# Tuning a nanobody against an archaeal TusA family protein

The target was a TusA family sulfurtransferase from Archaea, possibly a single domain of the full protein: MNIIDVRGDICPVPLLKCVKEIKKMKKGEILVVISDHPPAKRSIPIEMTEQGHKFKIYEKGPEFKIEIVVS

The starting binder was a 114-residue nanobody: QVQLQESGGGLVQAGGSLRLSCAASGSSISNLAVGWYRQAPGKQREFVAISDDEIADYAGSVKGRFTISRDNAKNTVYLQMNSLEPEDTAVYYCNVQYDGREYWGQGTQVTVSA

Folding the sequences together gives this model.
């Protein structure tokens, strides 16, 4: 399981870091992305869906986590 | 402080091509991620393409048709848009994160007619 903390990052960086980390990962591995930038809550799931990965979003106050299973 | 200026938009028929430019000043784009986003009237701004010095990535709706590239010597990022469709009609913006802040250009209009 890999964790990237992109709190404090804003467009276009959260998505870039997510894509770069997934390129290093194998099918079945889990990436957790921690963000506080609301636009990333929409753009990351759209890109993950297009790449065929499953994900869940968890919110706590101003932060959210996206748990991605690499396909 | 970074300033971004998009150019290259216009009116084009479906199936046509345009090349957008994002010229940066105030800081070098070397080692920076540069993104392209677009916003059609009445819709939320959506991701189109992103690159840094190592990788490029694309929204699924534009893969195979759009290509992002960069010329660090000219401090400029390009978006080559081929096989344009009416659904690509939008204002296109580039952006960067620099020094903890996001910077956006003013946008360039792309209109694709049937």
């Amino acid at each position: 399981m890999n964790i990237i903390d992109v709190r404090g990052d804003i467009c276009p960086v959260p998505l870039l870091k997510c894509v770069k980390e997934i390129k290093k990962m194998k099918k079945g591995e889990i990436l957790v992305v921690i963000s506080d930038h609301p636009p990333a809550k929409r753009s990351i799931p759209i890109e993950m869906t297009e790449q065929g990965h499953k994900f869940k979003i968890y919110e706590k106050g101003p932060e959210f986590k996206i748990e991605i299973v690499v396909s | 402080q970074v300033q971004l200026q998009e150019s290259g938009g216009g009116l084009v028929q479906a199936g046509g091509s345009l090349r957008l430019s994002c010229a940066a000043s105030g800081s070098s784009i070397s080692n920076l991620a540069v993104g392209w986003y677009r916003q059609a009237p009445g819709k939320q701004r959506e991701f189109v393409a992103i690159s840094d010095d190592e990788i490029a990535d694309y929204a699924g709706s534009v893969k195979g048709r759009f290509t992002i590239s960069r010329d660090n010597a000219k401090n400029t990022v390009y978006l080559q848009m081929n096989s344009l469709e009416p659904e690509d009609t939008a204002v296109y913006y580039c952006n960067v994160q620099y020094d903890g802040r996001e910077y956006w250009g003013q946008g360039t209009q792309v209109t694709v007619s049937a």

Every structure and binding outcome here was predicted by computer, and nothing was measured. Residues are numbered sequentially along each chain, without an antibody numbering scheme.

The site on the target combined loop residues D9 to P12 and H37 with a helical surface. That surface carried hydrophobic V13, L15, L16 and V19, positively charged K20 and K23, and a polar stretch of R42, S43, E47, E50 and Q51. The nanobody's CDR3 met the loop, its CDR2 covered L16 and K20, and its framework reached L15, R42 and E50. A script chose the changes, and each mutant was built on and compared with the best design so far, called the reference.

1. The first mutant was I50M, and predicted affinity fell sharply. In CDR2, I50 had rested against the target's P12 and L16, but with methionine the complex could not be modelled reliably. Both side chains are hydrophobic, so the longer reach of methionine may have been the problem. The starting design remained the reference.

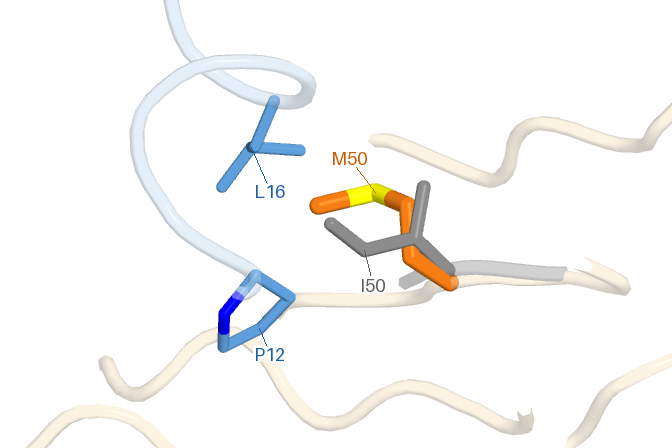
I50M overlaid on the earlier pose, with the old side chain in gray, the new one in orange, and target residues P12 and L16 in blue. These views use one predicted model apiece and draw its polar contacts as dashes; the text goes by what most predictions agree on, which may be fewer bonds.

2. The computed verdict on D52Y was detrimental. This CDR2 aspartate had touched the target's L16 and formed a salt bridge with K20. The mutant had no dependable pose to inspect, but a bulky, neutral tyrosine cannot supply that charge pairing, which is a plausible reason for the loss.

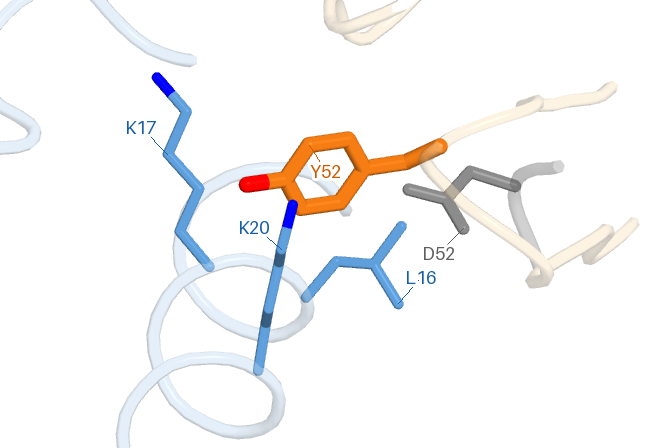
D52Y beside target residues L16, K17 and K20.

3. A33D was expected to lower affinity greatly. The small CDR1 alanine had sat against the target's L16, and no convincing binding mode emerged once it was replaced. A carboxylate is costly to pull out of water, and a leucine neighbour would probably have offered it little in return.

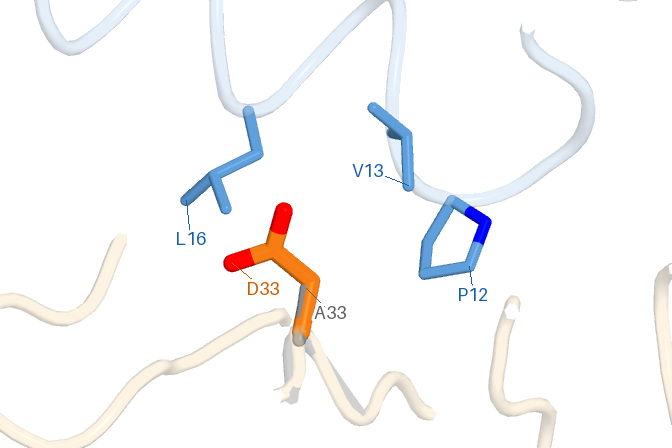
A33D overlaid on the earlier pose, near target residues P12, V13 and L16.

4. Next came E102M, and modelled affinity worsened considerably. E102 in CDR3 had leaned on the target's I10, which might seem a good partner for methionine, yet the mutant could not be placed with confidence. That contact alone did not explain the preference for glutamate.

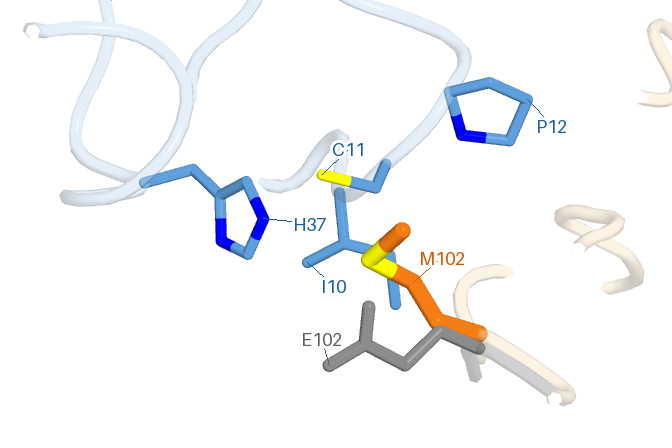
E102M overlaid on the earlier pose, near target residues I10, C11, P12 and H37.

5. Y58I was judged beneficial for predicted binding. Old and new residues alike only grazed the target's E47 from this CDR2 position, but the binder's neighbouring D57 gained a hydrogen bond to the target's Q51. The benefit may therefore have been indirect, through a small adjustment of CDR2. This mutant became the reference.

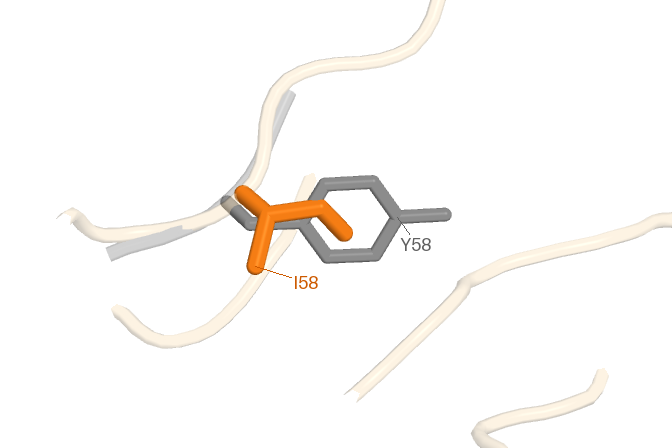
Y58I, with no target residue close enough to be drawn.

6. I50R/D52I/I55F was expected to weaken binding severely. In the reference, these CDR2 residues together covered the target's P12, L16, K20 and K23, whereas the mutant gave no trustworthy complex. It put a long, charged side chain at a hydrophobic contact, removed an acid paired with K20 and added a bulky ring. Any of these could have contributed, and all were discarded.

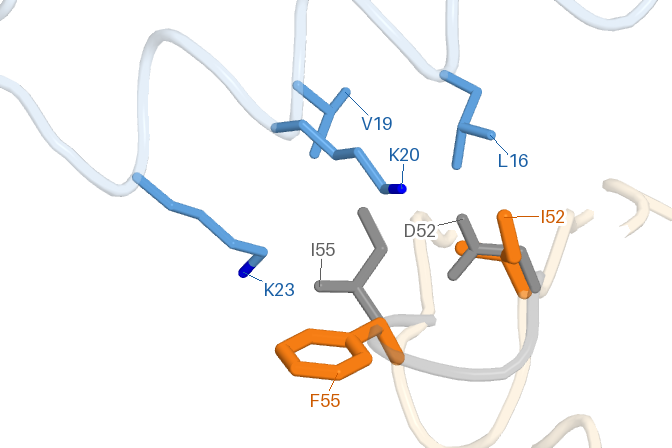
I55F and D52I overlaid on the earlier pose, near target residues L16, V19, K20 and K23.

7. With D57Y, predicted affinity improved greatly. The CDR2 aspartate had touched the target's V19 and hydrogen-bonded to Q51, but it also held a negative charge close to E47. Tyrosine lay against all three and hydrogen-bonded to both E47 and Q51. Elsewhere, the backbone of the binder's G60 gained a hydrogen bond to the target's E47, while the binder's A33 eased away from L16. Replacing a repulsive charge with a ring that could both pack and bond probably drove the gain. D57Y joined Y58I in the reference.

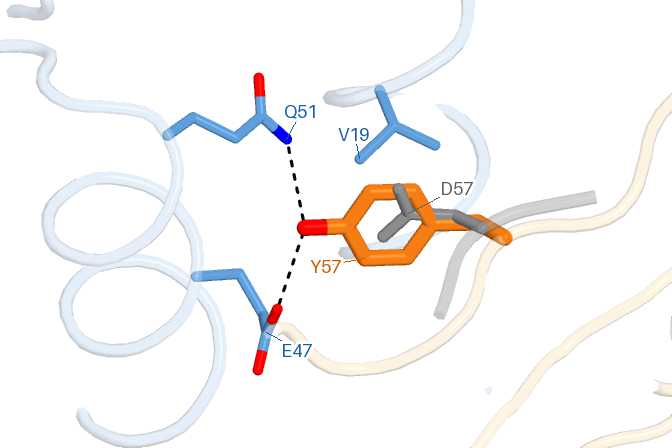
D57Y with target residues V19, E47 and Q51.

8. The prediction for E54P/N95S/V96I was strongly unfavorable. E54 in CDR2 had formed a salt bridge with the target's K20. In CDR3, N95 had hydrogen-bonded to the backbone of the target's C11 and rested on P12, while V96 only brushed those residues. No reliable pose was found for the mutant. Losing the acid or shortening the hydrogen-bonding side chain could have hurt, but the effects could not be separated.

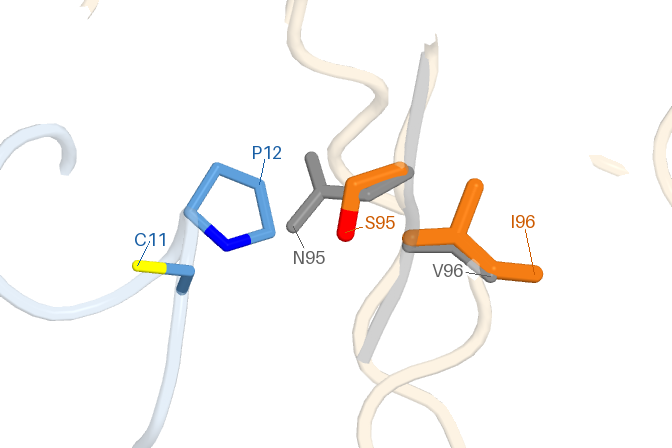
N95S and V96I overlaid on the earlier pose, near target residues C11 and P12.

9. D53S was expected to leave affinity about the same. Neither residue made a lasting contact with the target, so this CDR2 acid seemed dispensable despite lying between two that paired with the target's K20. A backbone hydrogen bond from the binder's R45 to the target's R42 disappeared at no evident cost. The change was not carried forward.

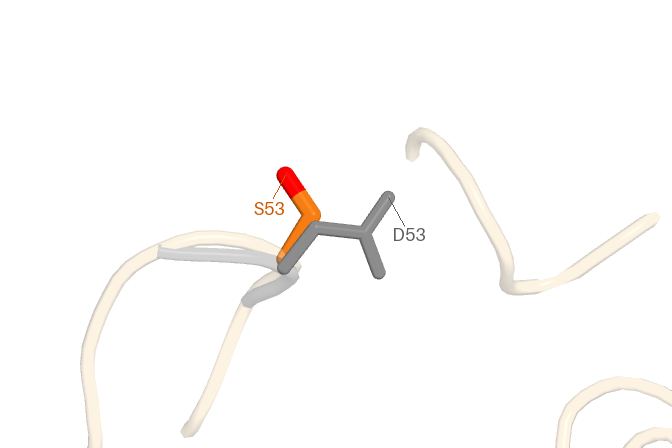
D53S, with no target residue close enough to be drawn.

10. Y57Q followed, and computed affinity dropped steeply. Glutamine kept the contact with the target's V19 and the hydrogen bond to E47, but lost the packing against E47 and Q51 and the bond to Q51. This suggested that a neutral residue at position 57 was not enough, and that tyrosine's broad ring and reach mattered too. Y57 stayed.

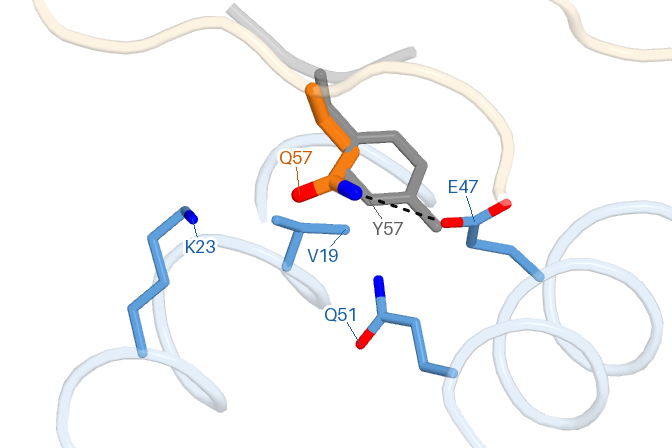
Y57Q with target residues V19, K23, E47 and Q51.

11. A33Q/D52P/I58M came out as highly detrimental in the predictions. The binder's A33 had been in light contact with the target's P12 and L16, and I58 with E47, while D52 touched L16 and paired with K20. The mutant had no credible bound arrangement. Crowding at position 33, the missing salt bridge or proline's constraint on the backbone were all possible causes, and none was isolated.

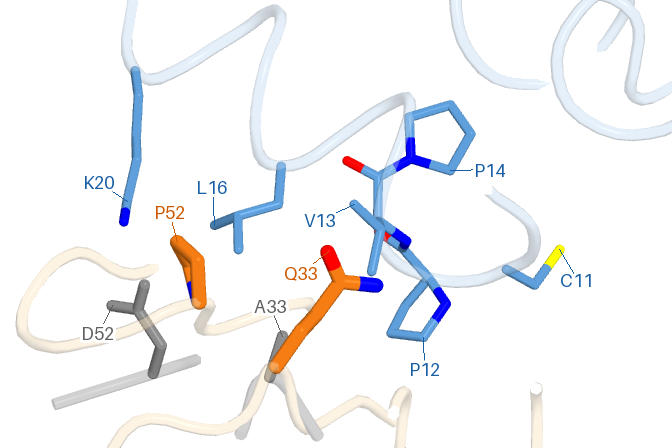
D52P and A33Q overlaid on the earlier pose, near target residues including P12, L16 and K20.

12. E102Y was expected to reduce affinity by a wide margin. The glutamate beside the target's I10 gave way to an aromatic ring, and the pose again became uncertain. Since methionine had also fared badly, the charge or polarity of E102 may have mattered, although it showed no salt bridge to the target.

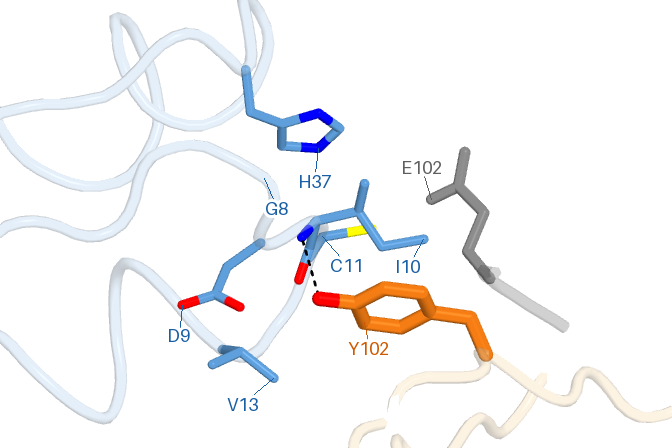
E102Y with target residues including D9, I10, C11 and H37.

13. After V34T, predicted affinity was much worse. Valine and threonine both made only glancing contact with the target's P12 from CDR1, and the binder's I50 even gained a contact with L15. The interface did not explain the loss. One possibility is that a polar hydroxyl was poorly tolerated within the nanobody's own fold.

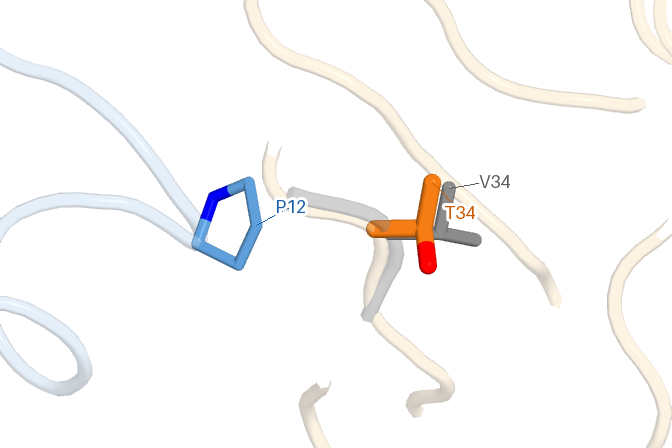
V34T near target residue P12.

14. The modelled verdict on I50V/I55D/V96M was beneficial. I55 had lain against the target's L16, K20 and K23, and aspartate gave up the L16 contact while forming salt bridges with both lysines. The smaller V50 still reached the target's P12 and L16, and M96 only skimmed C11 and P12, as valine had. The new charge pairs were the most visible explanation, though no change was tested alone. All three entered the reference.

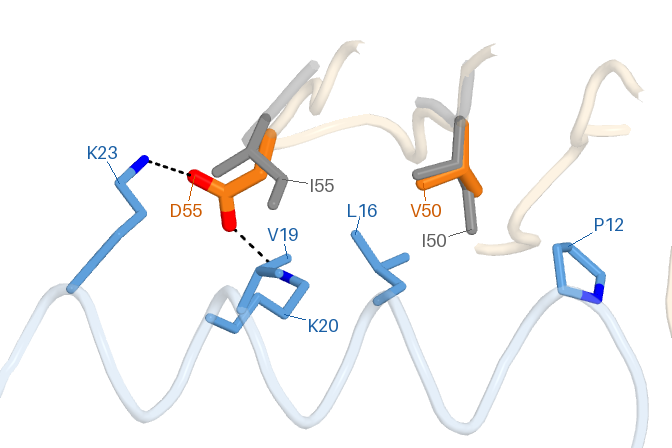
I55D and I50V with target residues P12, L16, V19, K20 and K23.

15. A59F was expected to cut affinity substantially. This CDR2 alanine had scarcely met the target's E47, whereas phenylalanine pressed against both L15 and E47. The binder's F47 and Y57 also picked up contacts, but Y57 lost its hydrogen bond to the target's E47, F47 lost its packing there, and framework Y37 came away from the target's P12. The ring seemed to make room for itself at the expense of better interactions.

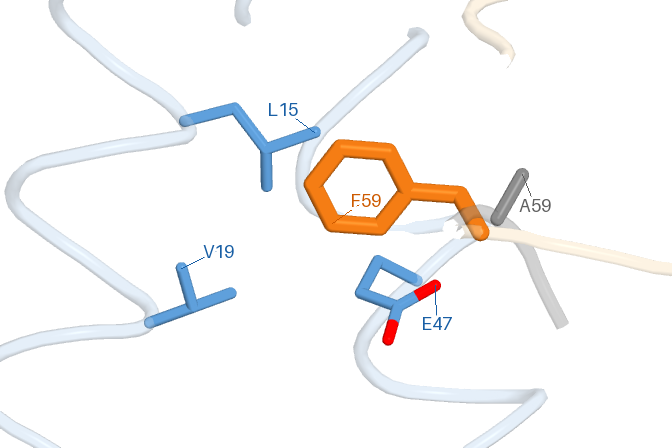
A59F with target residues L15, V19 and E47.

16. With R101H, predicted affinity was roughly maintained. Both side chains sat at the fringe of the interface in CDR3, hardly touching the target's I10, so there was probably little to gain or lose. The reference kept R101.

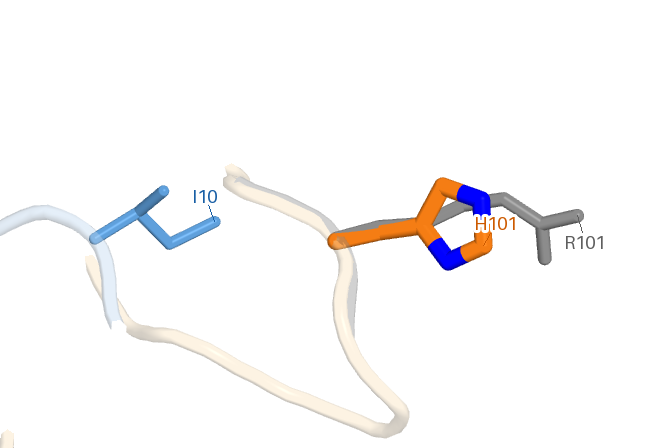
R101H near target residue I10.

17. V50F was computed to be very detrimental. Phenylalanine retained the contacts with the target's P12 and L16 and extended to L15 and V19, while the binder's N95 shifted its packing from the target's P12 to C11. Together with I50M, this suggested a space suited to a compact, branched side chain, where extra bulk disturbed the surrounding fit.

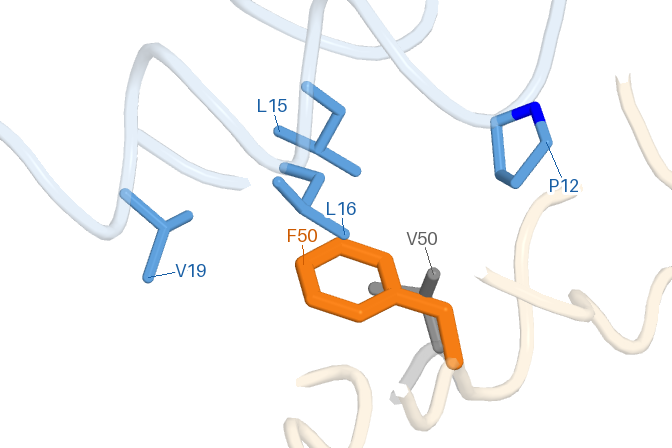
V50F with target residues P12, L15, L16 and V19.

18. A59R was expected to lower affinity. Arginine formed a salt bridge with the target's E47, and the binder's S61 gained a backbone hydrogen bond to E50, but the backbone bond from the binder's G60 to E47 was lost. As with phenylalanine, a larger residue here displaced an existing bond to E47, and the new contacts apparently did not compensate. A59 was retained.

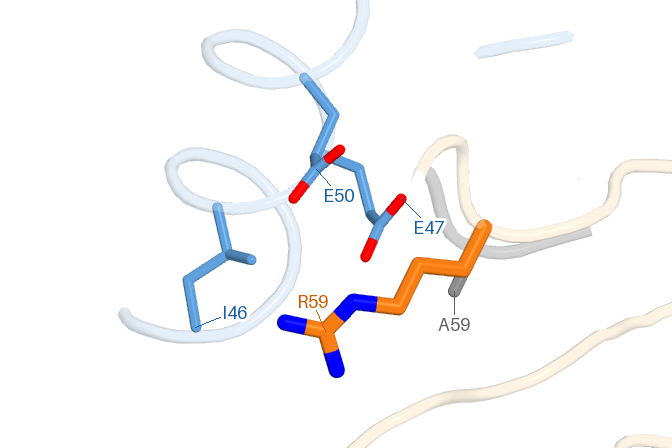
A59R with target residues I46, E47 and E50.

The best design overall was mutant 14, which carried I50V/I55D/D57Y/Y58I/V96M. It had a confidently modelled interface and was predicted to bind far better than the starting nanobody.

Its sequence was: QVQLQESGGGLVQAGGSLRLSCAASGSSISNLAVGWYRQAPGKQREFVAVSDDEDAYIAGSVKGRFTISRDNAKNTVYLQMNSLEPEDTAVYYCNMQYDGREYWGQGTQVTVSA

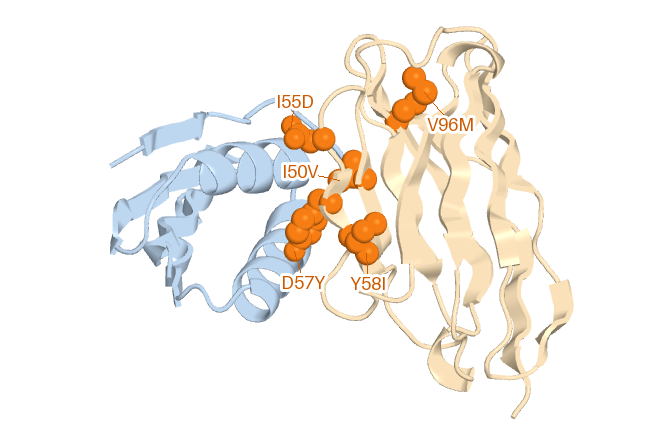
The final complex, with the target in pale blue, the binder in pale orange and the side chains that differ from the start as orange spheres.

The predictions favored a binder that matched each part of the site in turn. The clearest preference was for tyrosine at binder position 57, spanning the target's V19, E47 and Q51 with both packing and hydrogen bonds. Acids at binder positions 52, 54 and 55 complemented the target's K20 and K23, although 54 and 55 were only changed alongside other positions. Compact valine or isoleucine at 50 suited the target's P12 and L16, and isoleucine was preferred to tyrosine at 58.

Along the target's D9 to V13 stretch, the favored design kept polar N95 and Q97 for hydrogen bonds and E102 against the target's I10. Its framework also took part, with aromatic Y37 and F47 providing packing and Q44, R45 and G60 providing hydrogen bonds, though neither these nor Q97 were varied.

The predictions argued against long or bulky side chains at binder positions 50 and 59, an acid at 33 or 57, threonine at 34, and large neutral replacements for D52 or E102. Several mutants gained contacts and still fared worse, so an added contact was best judged together with whatever it displaced.